# A Helical Minibinder on the Ig-like Domain of IGSF23

The surface this binder covers lies mostly on β-strands in the Ig-like domain of human immunoglobulin superfamily member 23 (IGSF23). Methionine, isoleucine and valine form a nonpolar patch there, bordered by polar side chains and short loops.

Target sequence: PTTTTDPMLEKDAAGGDFPANLVLQLMPLKTFPAAIRGVIQSELNYSVILQWVVTMDPEPVLSWTFSGVPCGMGEKLFIRRLSCEQLGTYMCIATNSKKQLVSEPVTIS

Starting binder, 80 residues: SKEEEERAEAARRLVAQLLEKGQDPKSRRERRRIIRKLRGLLRKYERKFRREKDPILKIKYEEIIAFARVAIMVLERMDQ

Backbone model:
């Protein structure tokens, strides 16, 4: 007998199902530290990194808002030393000549 | 309260729906109506945020406020 080889991948997929709710959901930000239900709990003077990886054609310009006010540009928003004034809600907007997409909010608390 | 948390979550979803609807190019008049509705939501939740002491609800209101501001900004750009 030989080796076949791989055990069947079907066995390893006994995990759970995806949430049923796949429609009308904004794309979430990737964050460090991780957000739980959209909230990052972090301490002052620690770093926070927000990133939005979005695929759009043509390539988009990414801008960030804090409490609805523009605060940065680019794929990442890097908060080197978190201050009290930076606690609040962030969103990213991806814009190209065809459309705009808006991320789910994330709140640093 | 749990009822208020559910209302806040529904309001956040309503903001998302209004933004999506406002980006559908049906007419400037409809987009302006949507912006007025977003401004109403914004004012409502700004008041709630200022008075609220429960940190869970304050965060939810803050999210609605931030989202509504972004939605208005995005839709106003479409009017030029």
């Amino acid at each position: 007998p030989t080796t076949t080889t791989d055990p069947m991948l079907e066995k390893d997929a006994a995990g759970g199902d995806f949430p049923a709710n796949l429609v009308l959901q904004l794309m979430p930000l990737k964050t460090f530290p991780a957000a739980i239900r959209g909230v990052i709990q972090s301490e002052l003077n620690y770093s926070v990194i927000l990133q939005w990886v979005v695929t759009m054609d043509p390539e988009p310009v990414l801008s960030w808002t804090f409490s609805g006010v523009p605060c940065g540009m680019g794929e990442k928003l890097f908060i080197r030393r978190l201050s009290c004034e930076q606690l609040g809600t962030y969103m990213c907007i991806a814009t190209n000549s065809k459309k705009q997409l808006v991320s789910e909010p994330v709140t640093i608390s | 309260s749990k009822e208020e948390e559910e209302r806040a979550e529904a309001a956040r979803r309503l903001v998302a729906q209004l933004l999506e609807k406002g980006q559908d190019p049906k007419s400037r008049r409809e987009r302006r109506r949507i912006i007025r509705k977003l401004r109403g939501l914004l004012r409502k939740y700004e008041r709630k945020f200022r008075r609220e002491k429960d940190p869970i609800l304050k965060i939810k209101y803050e999210e609605i406020i931030a989202f509504a501001r972004v939605a208005i900004m995005v839709l106003e750009r479409m009017d030029q």

The binder's third helix makes most of the contact, setting Val70 against the target's Thr65, Met91, Ile93 and Val102, while its first helix contributes Arg12 and Leu19. Each mutant is made from the parent, meaning the best design so far, and is compared with it. All structures and binding outcomes here are computed predictions, not measurements.

## The first and third helices along the strands

The first mutant pairs Q23Y with E63H, and its interaction with the target is predicted to suffer. In the parent, Glu63 hydrogen-bonds to target Thr107, and Gln23 grazes target Gln100. The mutant docks differently, with Tyr23 against the target's Phe18 and Leu22, and His63 among the target's Met27, Trp52, Leu101 and Ser103, bonding to the Val102 backbone. These new contacts apparently do not make up for the original arrangement.

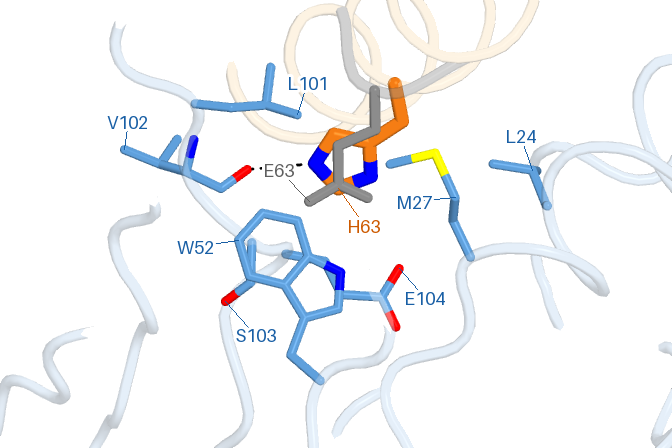
E63H near target Met27, Trp52, Leu101 and Ser103, with the parent laid onto the new pose, the old side chain gray, the new one orange and target residues blue. Throughout, dashed lines are the polar contacts of just the one model drawn; the text counts only contacts that most of the models share.

If V15I is tested, it is expected to come out level with the parent. Neither side chain makes lasting contact from this first-helix position. Binder Phe67 loses touch with target Leu26 at no evident cost, and the swap is not kept.

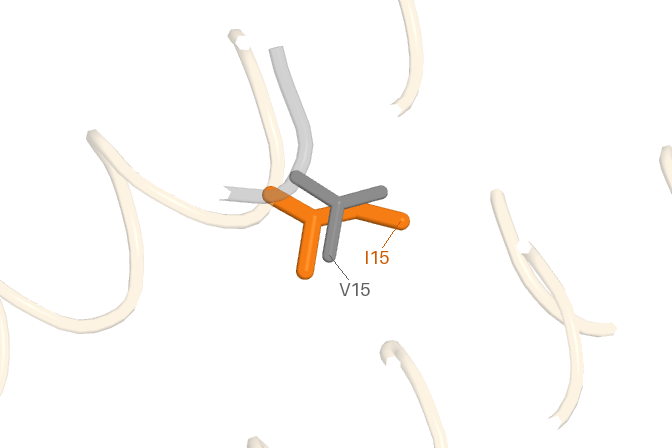
V15I, with no target residue near enough to draw.

The mutant with F67M and R77Q is predicted to enhance affinity, and it becomes the parent. Binder Phe67 lies against target Leu26 and Met91, whereas the flexible Met67 keeps Met91 and reaches target Pro105. Binder Arg77 only brushes target Thr95 and Gln100, but Gln77 hydrogen-bonds to Gln100, whose backbone also gains a bond from binder Gln23. The gain could come from the nonpolar fit, the hydrogen bonding or both.

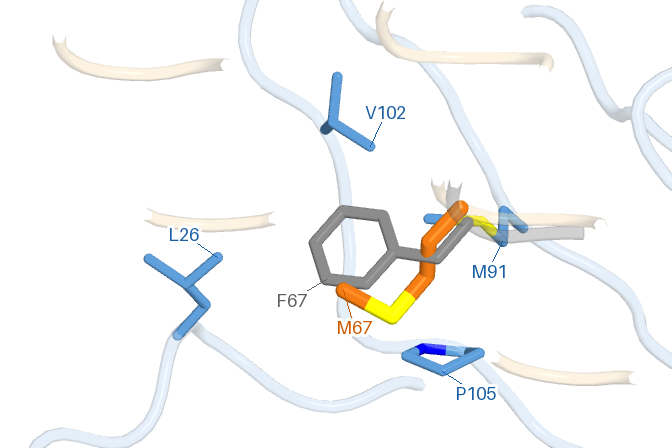
F67M beside target Leu26, Met91, Val102 and Pro105.

With F49R and M67Y installed, the mutant is modelled as an equivalent binder, so the parent stays. Binder position 49, on the second helix, holds no contact in either form. Tyr67 retains target Met91 but not Pro105, while binder Met73 gains target Pro70 and binder Glu62 leaves target Gly88. The site over Met91 seems able to accept a ring as well as a flexible chain.

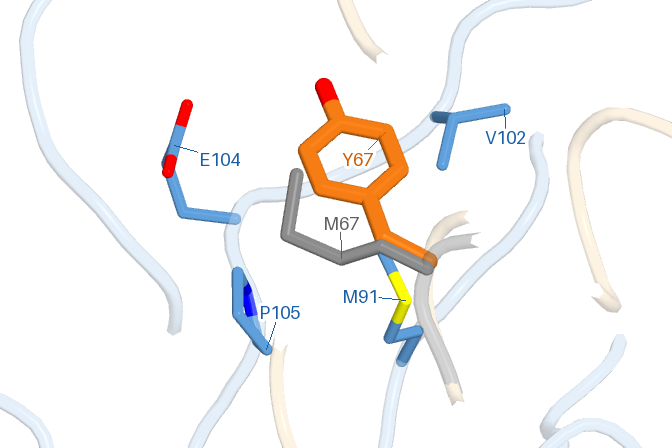
M67Y beside target Met91, Val102, Glu104 and Pro105.

## The polar rim and the Pro105 loop

Computationally, the mutant carrying L19V, E62D and R69K binds less favorably than the parent and is set aside. Shortening binder Leu19 to valine removes its contact with target Val102. Like Arg69, Lys69 meets target Gly68 and bonds to the Ser67 backbone, but it misses the serine's hydroxyl, and binder Ala66 also loses that serine. Asp62 trades contact with target Gly88 for hydrogen bonds to Thr89. The losses plausibly outweigh this gain, though no swap is isolated.

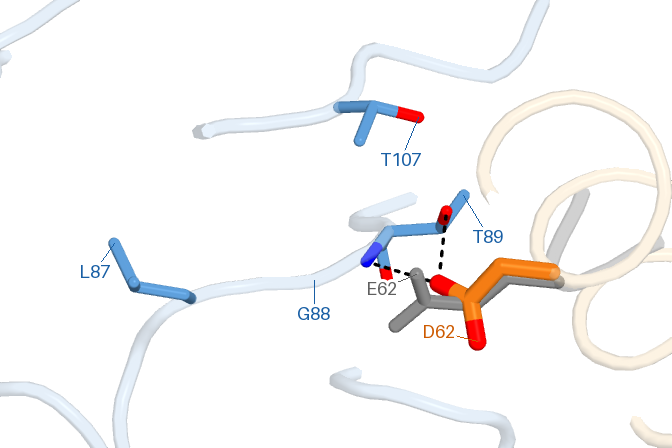
E62D beside target Leu87, Gly88, Thr89 and Thr107.

With Q23I and E63K, the predicted interaction suffers greatly. Isoleucine cannot make the side-chain hydrogen bond that links binder Gln23 to the backbone of target Gln100. Lys63 stays against target Pro105 but loses the glutamate's bond to Thr107. The binder shifts, parting its Ile59 from target Thr107 and its Val70 from target Val102, which suggests that the polar contacts help hold the helices in register.

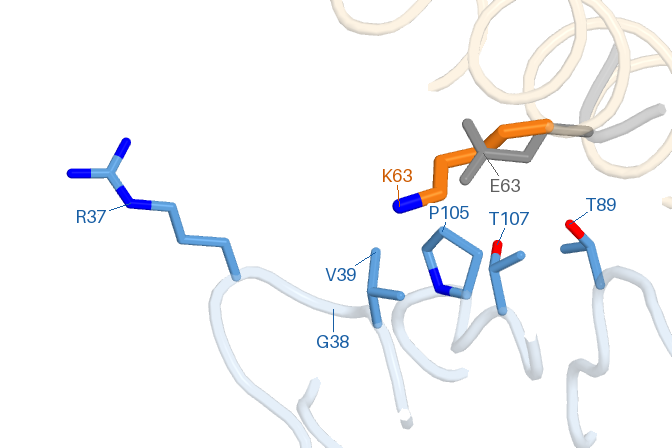
E63K among target Arg37, Gly38, Pro105 and Thr107.

Tested alone, R12L is expected to fall far behind the parent. Binder Arg12 rests on target Pro105, while the shorter, uncharged leucine finds no stable partner, and binder Met67 loses the proline too. Charge may also matter: Arg12 forms a salt bridge with target Glu104 in the starting design, although not in this parent.

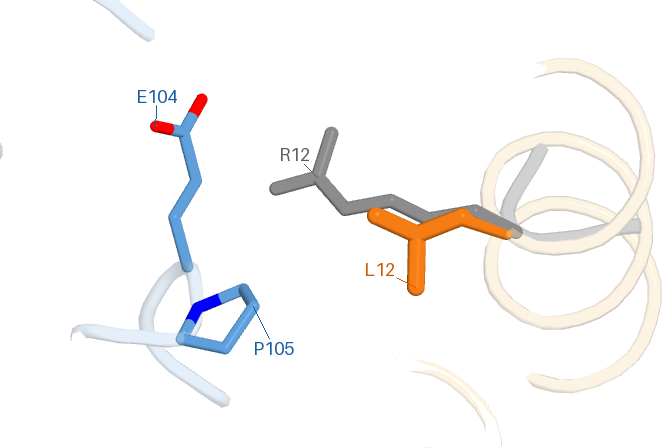
R12L beside target Glu104 and Pro105.

The K58R mutant is classed as affinity-enhancing in the prediction and becomes the parent. Neither lysine nor arginine holds onto the target from this third-helix position, and the only contact change is that binder Glu62 leaves target Gly88. The contacts do not explain the gain.

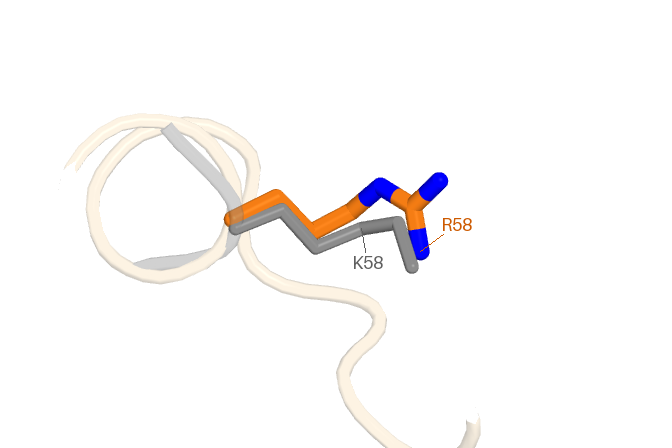
K58R, with no target residue within drawing range.

With E63V and M67V installed, the mutant is predicted to be a far inferior binder. In the parent, Glu63 and Met67 both touch target Pro105, and Met67 also covers target Met91. The mutant cannot be placed reliably, so its contacts are unknown. Short, β-branched valines may reach poorly and may also weaken the helix.

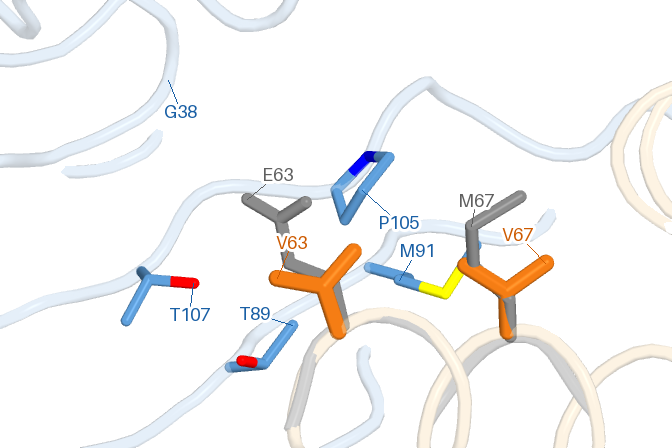
E63V and M67V laid onto the parent's pose, near target Thr89, Met91, Pro105 and Thr107.

## The third helix from Gln100 to Thr107 on the target

In the computation, the mutant carrying R12L, Q23E and V74I binds much less favorably than the parent, and its pose shifts. Leu12 gives up the arginine's contact with target Pro105 and the salt bridge to Glu104, which this parent has. Glu23, lacking glutamine's amide donor, loses the backbone of target Gln100. Ile74 touches Gln100 as Val74 does. Since R12L is damaging alone, it could account for much of the loss.

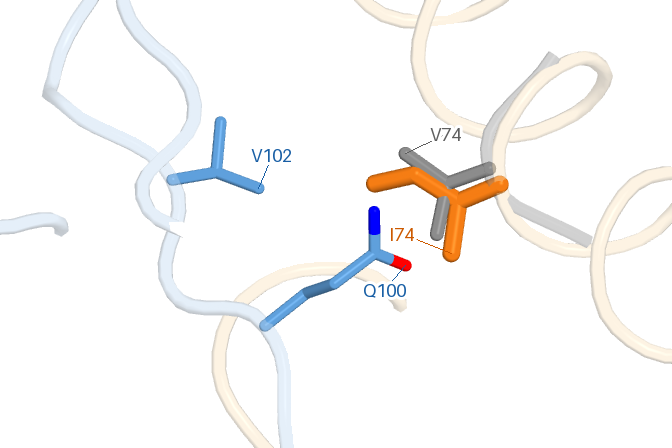
V74I beside target Gln100 and Val102, with the parent laid onto the new pose.

The interaction between the target and the V74Y mutant is predicted to suffer severely. Binder Val74 sits against target Gln100, but with tyrosine no trustworthy docking emerges. A likely reason is that the long aromatic side chain does not fit where the helix runs close to the strand.

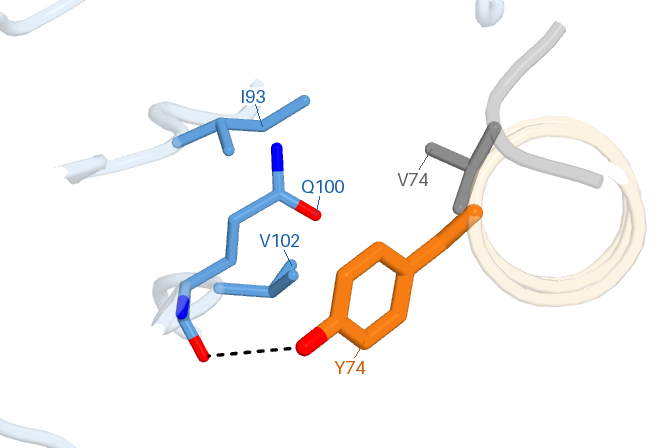
V74Y near target Ile93, Gln100 and Val102.

If A66Y is tested, it is expected to trail the parent by a wide margin. The methyl group of binder Ala66 nestles against target Ser67 and Thr89, whereas the mutant's placement is uncertain. Tyrosine probably needs more room than this spot offers and would prop the helix off the surface.

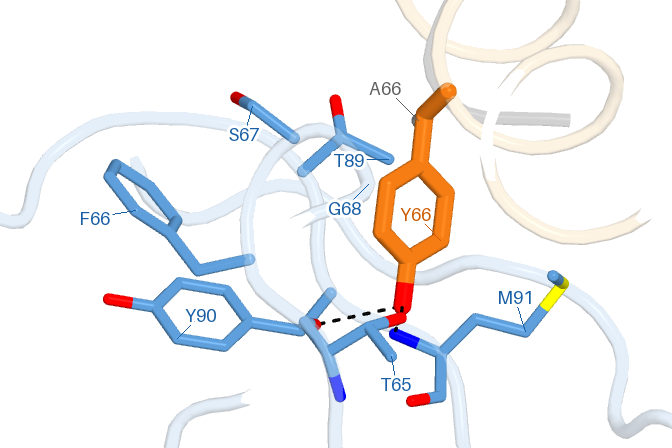
A66Y near target Thr65, Ser67, Thr89 and Met91.

The mutant combining K44E, E62S and E63Q is predicted to raise affinity, and all three swaps carry forward. Binder position 44 has no lasting contact before or after. Where Glu62 only skims the surface, Ser62 hydrogen-bonds to target Thr89. Gln63 keeps target Pro105 and adds bonds to Thr107 and the Gly38 backbone. Neutral groups that both donate and accept hydrogen bonds may suit this threonine-lined rim better than carboxylates, though the credit cannot be divided.

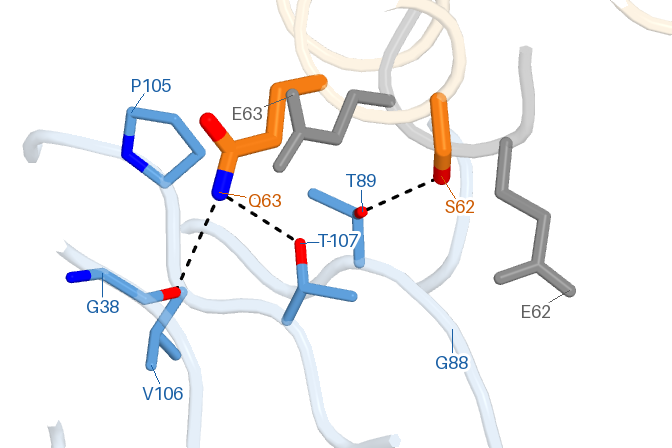
E63Q and E62S among target Gly38, Thr89, Pro105 and Thr107.

## The flank of the first helix

With R13I installed, the mutant is expected to prove an equivalent binder and is not kept. Binder Arg13 has no settled partner, and isoleucine merely grazes target Met8. The pose shifts and binder Arg12 leaves target Pro105, so losing that contact is unlikely to be the whole explanation for R12L.

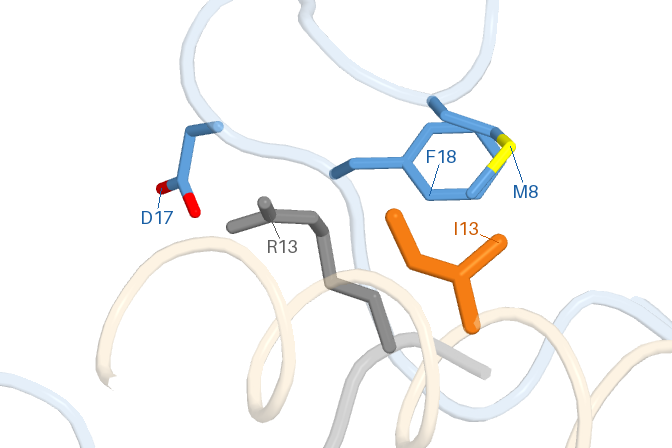
R13I near target Met8, Asp17 and Phe18.

Computationally, the R13Y mutant binds comparably to the parent, which again stays. In a shifted pose, the tyrosine lies on target Phe18, binder Ala16 meets target Leu26, and binder Glu20 meets target Gln25. Added contact on this flank does not translate into stronger predicted binding.

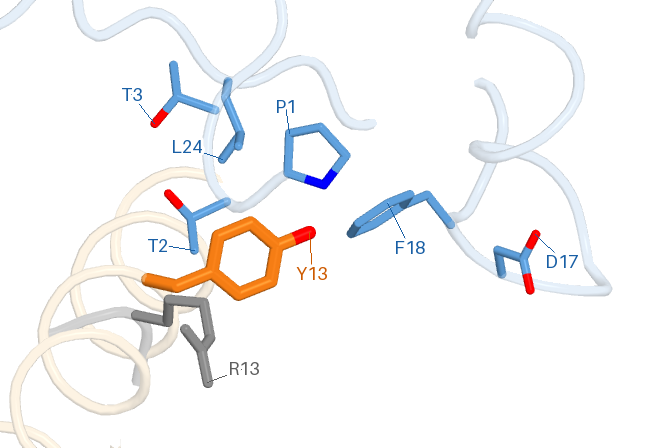
R13Y near target Asp17, Phe18 and Leu24.

When R13L and L19I are combined, the predicted interaction suffers. Leu13, like the arginine, holds no contact, and Ile19 still touches target Val102. The binder shifts and its Arg12 loses target Pro105, but R13I does the same without penalty. Branching at position 19 may be unfavorable, which would fit the earlier mutant containing L19V, although neither isolates the effect.

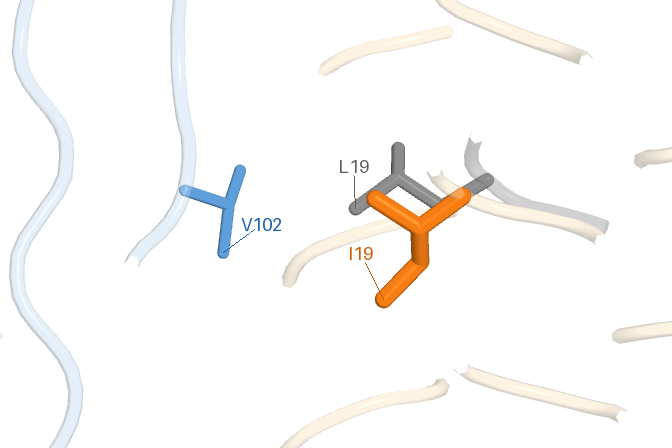
L19I beside target Val102, with the parent laid onto the new pose.

## The nonpolar patch and the Ser67 loop

The mutant with Q17N and V70H is predicted to lower affinity sharply, and it yields no dependable binding geometry. Binder Gln17 makes no lasting contact in the parent, while Val70 fits among target Thr65, Met91, Ile93 and Val102. A larger, polar histidine in this mostly nonpolar site is the likelier cause, though it is not tested alone.

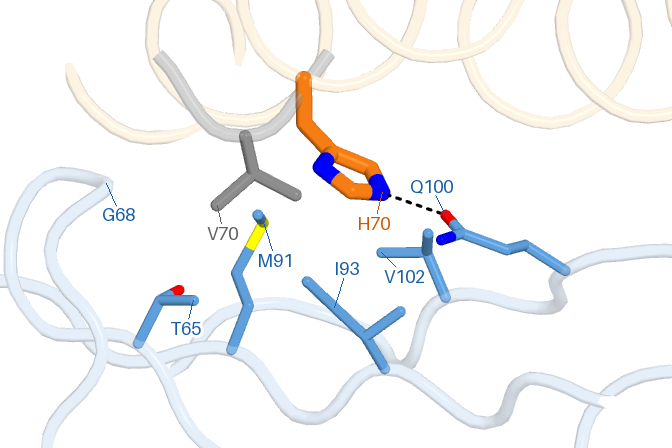
V70H among target Thr65, Met91, Ile93 and Val102.

With R13K, A16M and R69S installed, the mutant is modelled as an inferior binder, and the parent stands. Binder position 13 remains without a partner, and Met16 gains a contact with target Leu24. Ser69, however, only brushes target Gly68 and lacks the arginine's hydrogen bonds to Ser67, which binder Ala66 also leaves. As in the mutant containing R69K, a looser hold on this loop may underlie the decline.

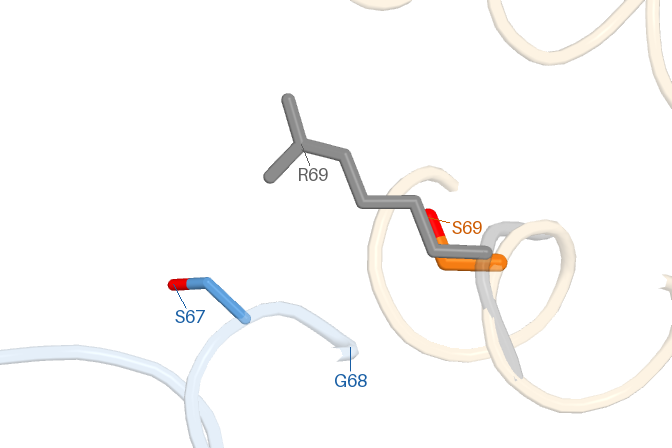
R69S beside target Ser67 and Gly68.

## The interface as a whole

The best design carries K44E, K58R, E62S, E63Q, F67M and R77Q. It is predicted to bind far better than the starting design, and its interface is modelled with confidence.

Final binder: SKEEEERAEAARRLVAQLLEKGQDPKSRRERRRIIRKLRGLLREYERKFRREKDPILRIKYSQIIAMARVAIMVLEQMDQ

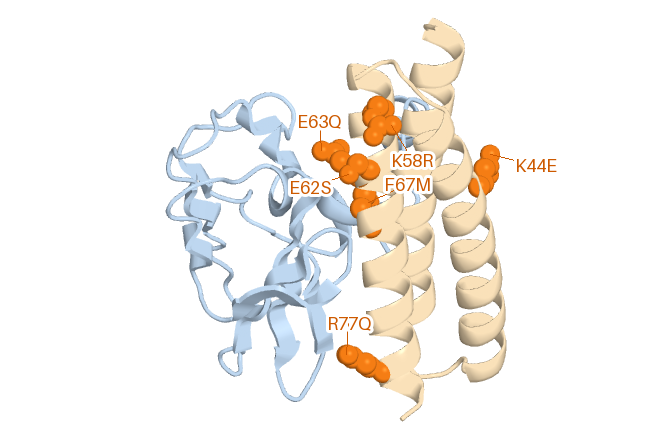
The whole final complex, with the target pale blue, the binder pale orange and the side chains that differ from the start as orange spheres.

At the center, the predictions favor compact nonpolar side chains on the binder's third helix: Ala66 against target Ser67 and Thr89, Val70 on the patch around target Met91, and Val74 against target Ile93 and Gln100. Binder position 67 suits a larger group over Met91, with methionine retained and tyrosine apparently tolerated. From the first helix, Leu19 is the favored cover for target Val102.

Around this center, they favor hydrogen-bonding groups of the appropriate reach. These are neutral Ser62 and Gln63 toward target Thr89, Thr107 and Gly38, Gln23 and Gln77 toward target Gln100, and Arg69 at the target's Ser67 loop. Arginine is also preferred at binder position 12, near target Glu104 and Pro105, and, for no visible reason, at 58.

The clearest things to avoid on the binder are tyrosine at 66 or 74 and leucine at 12. Evidence from combined swaps also argues against histidine at 70, shorter side chains at 69, β-branching at 19, replacing Gln23, and histidine, lysine or valine at 63. Single swaps at positions 13 and 15 bring no predicted gain.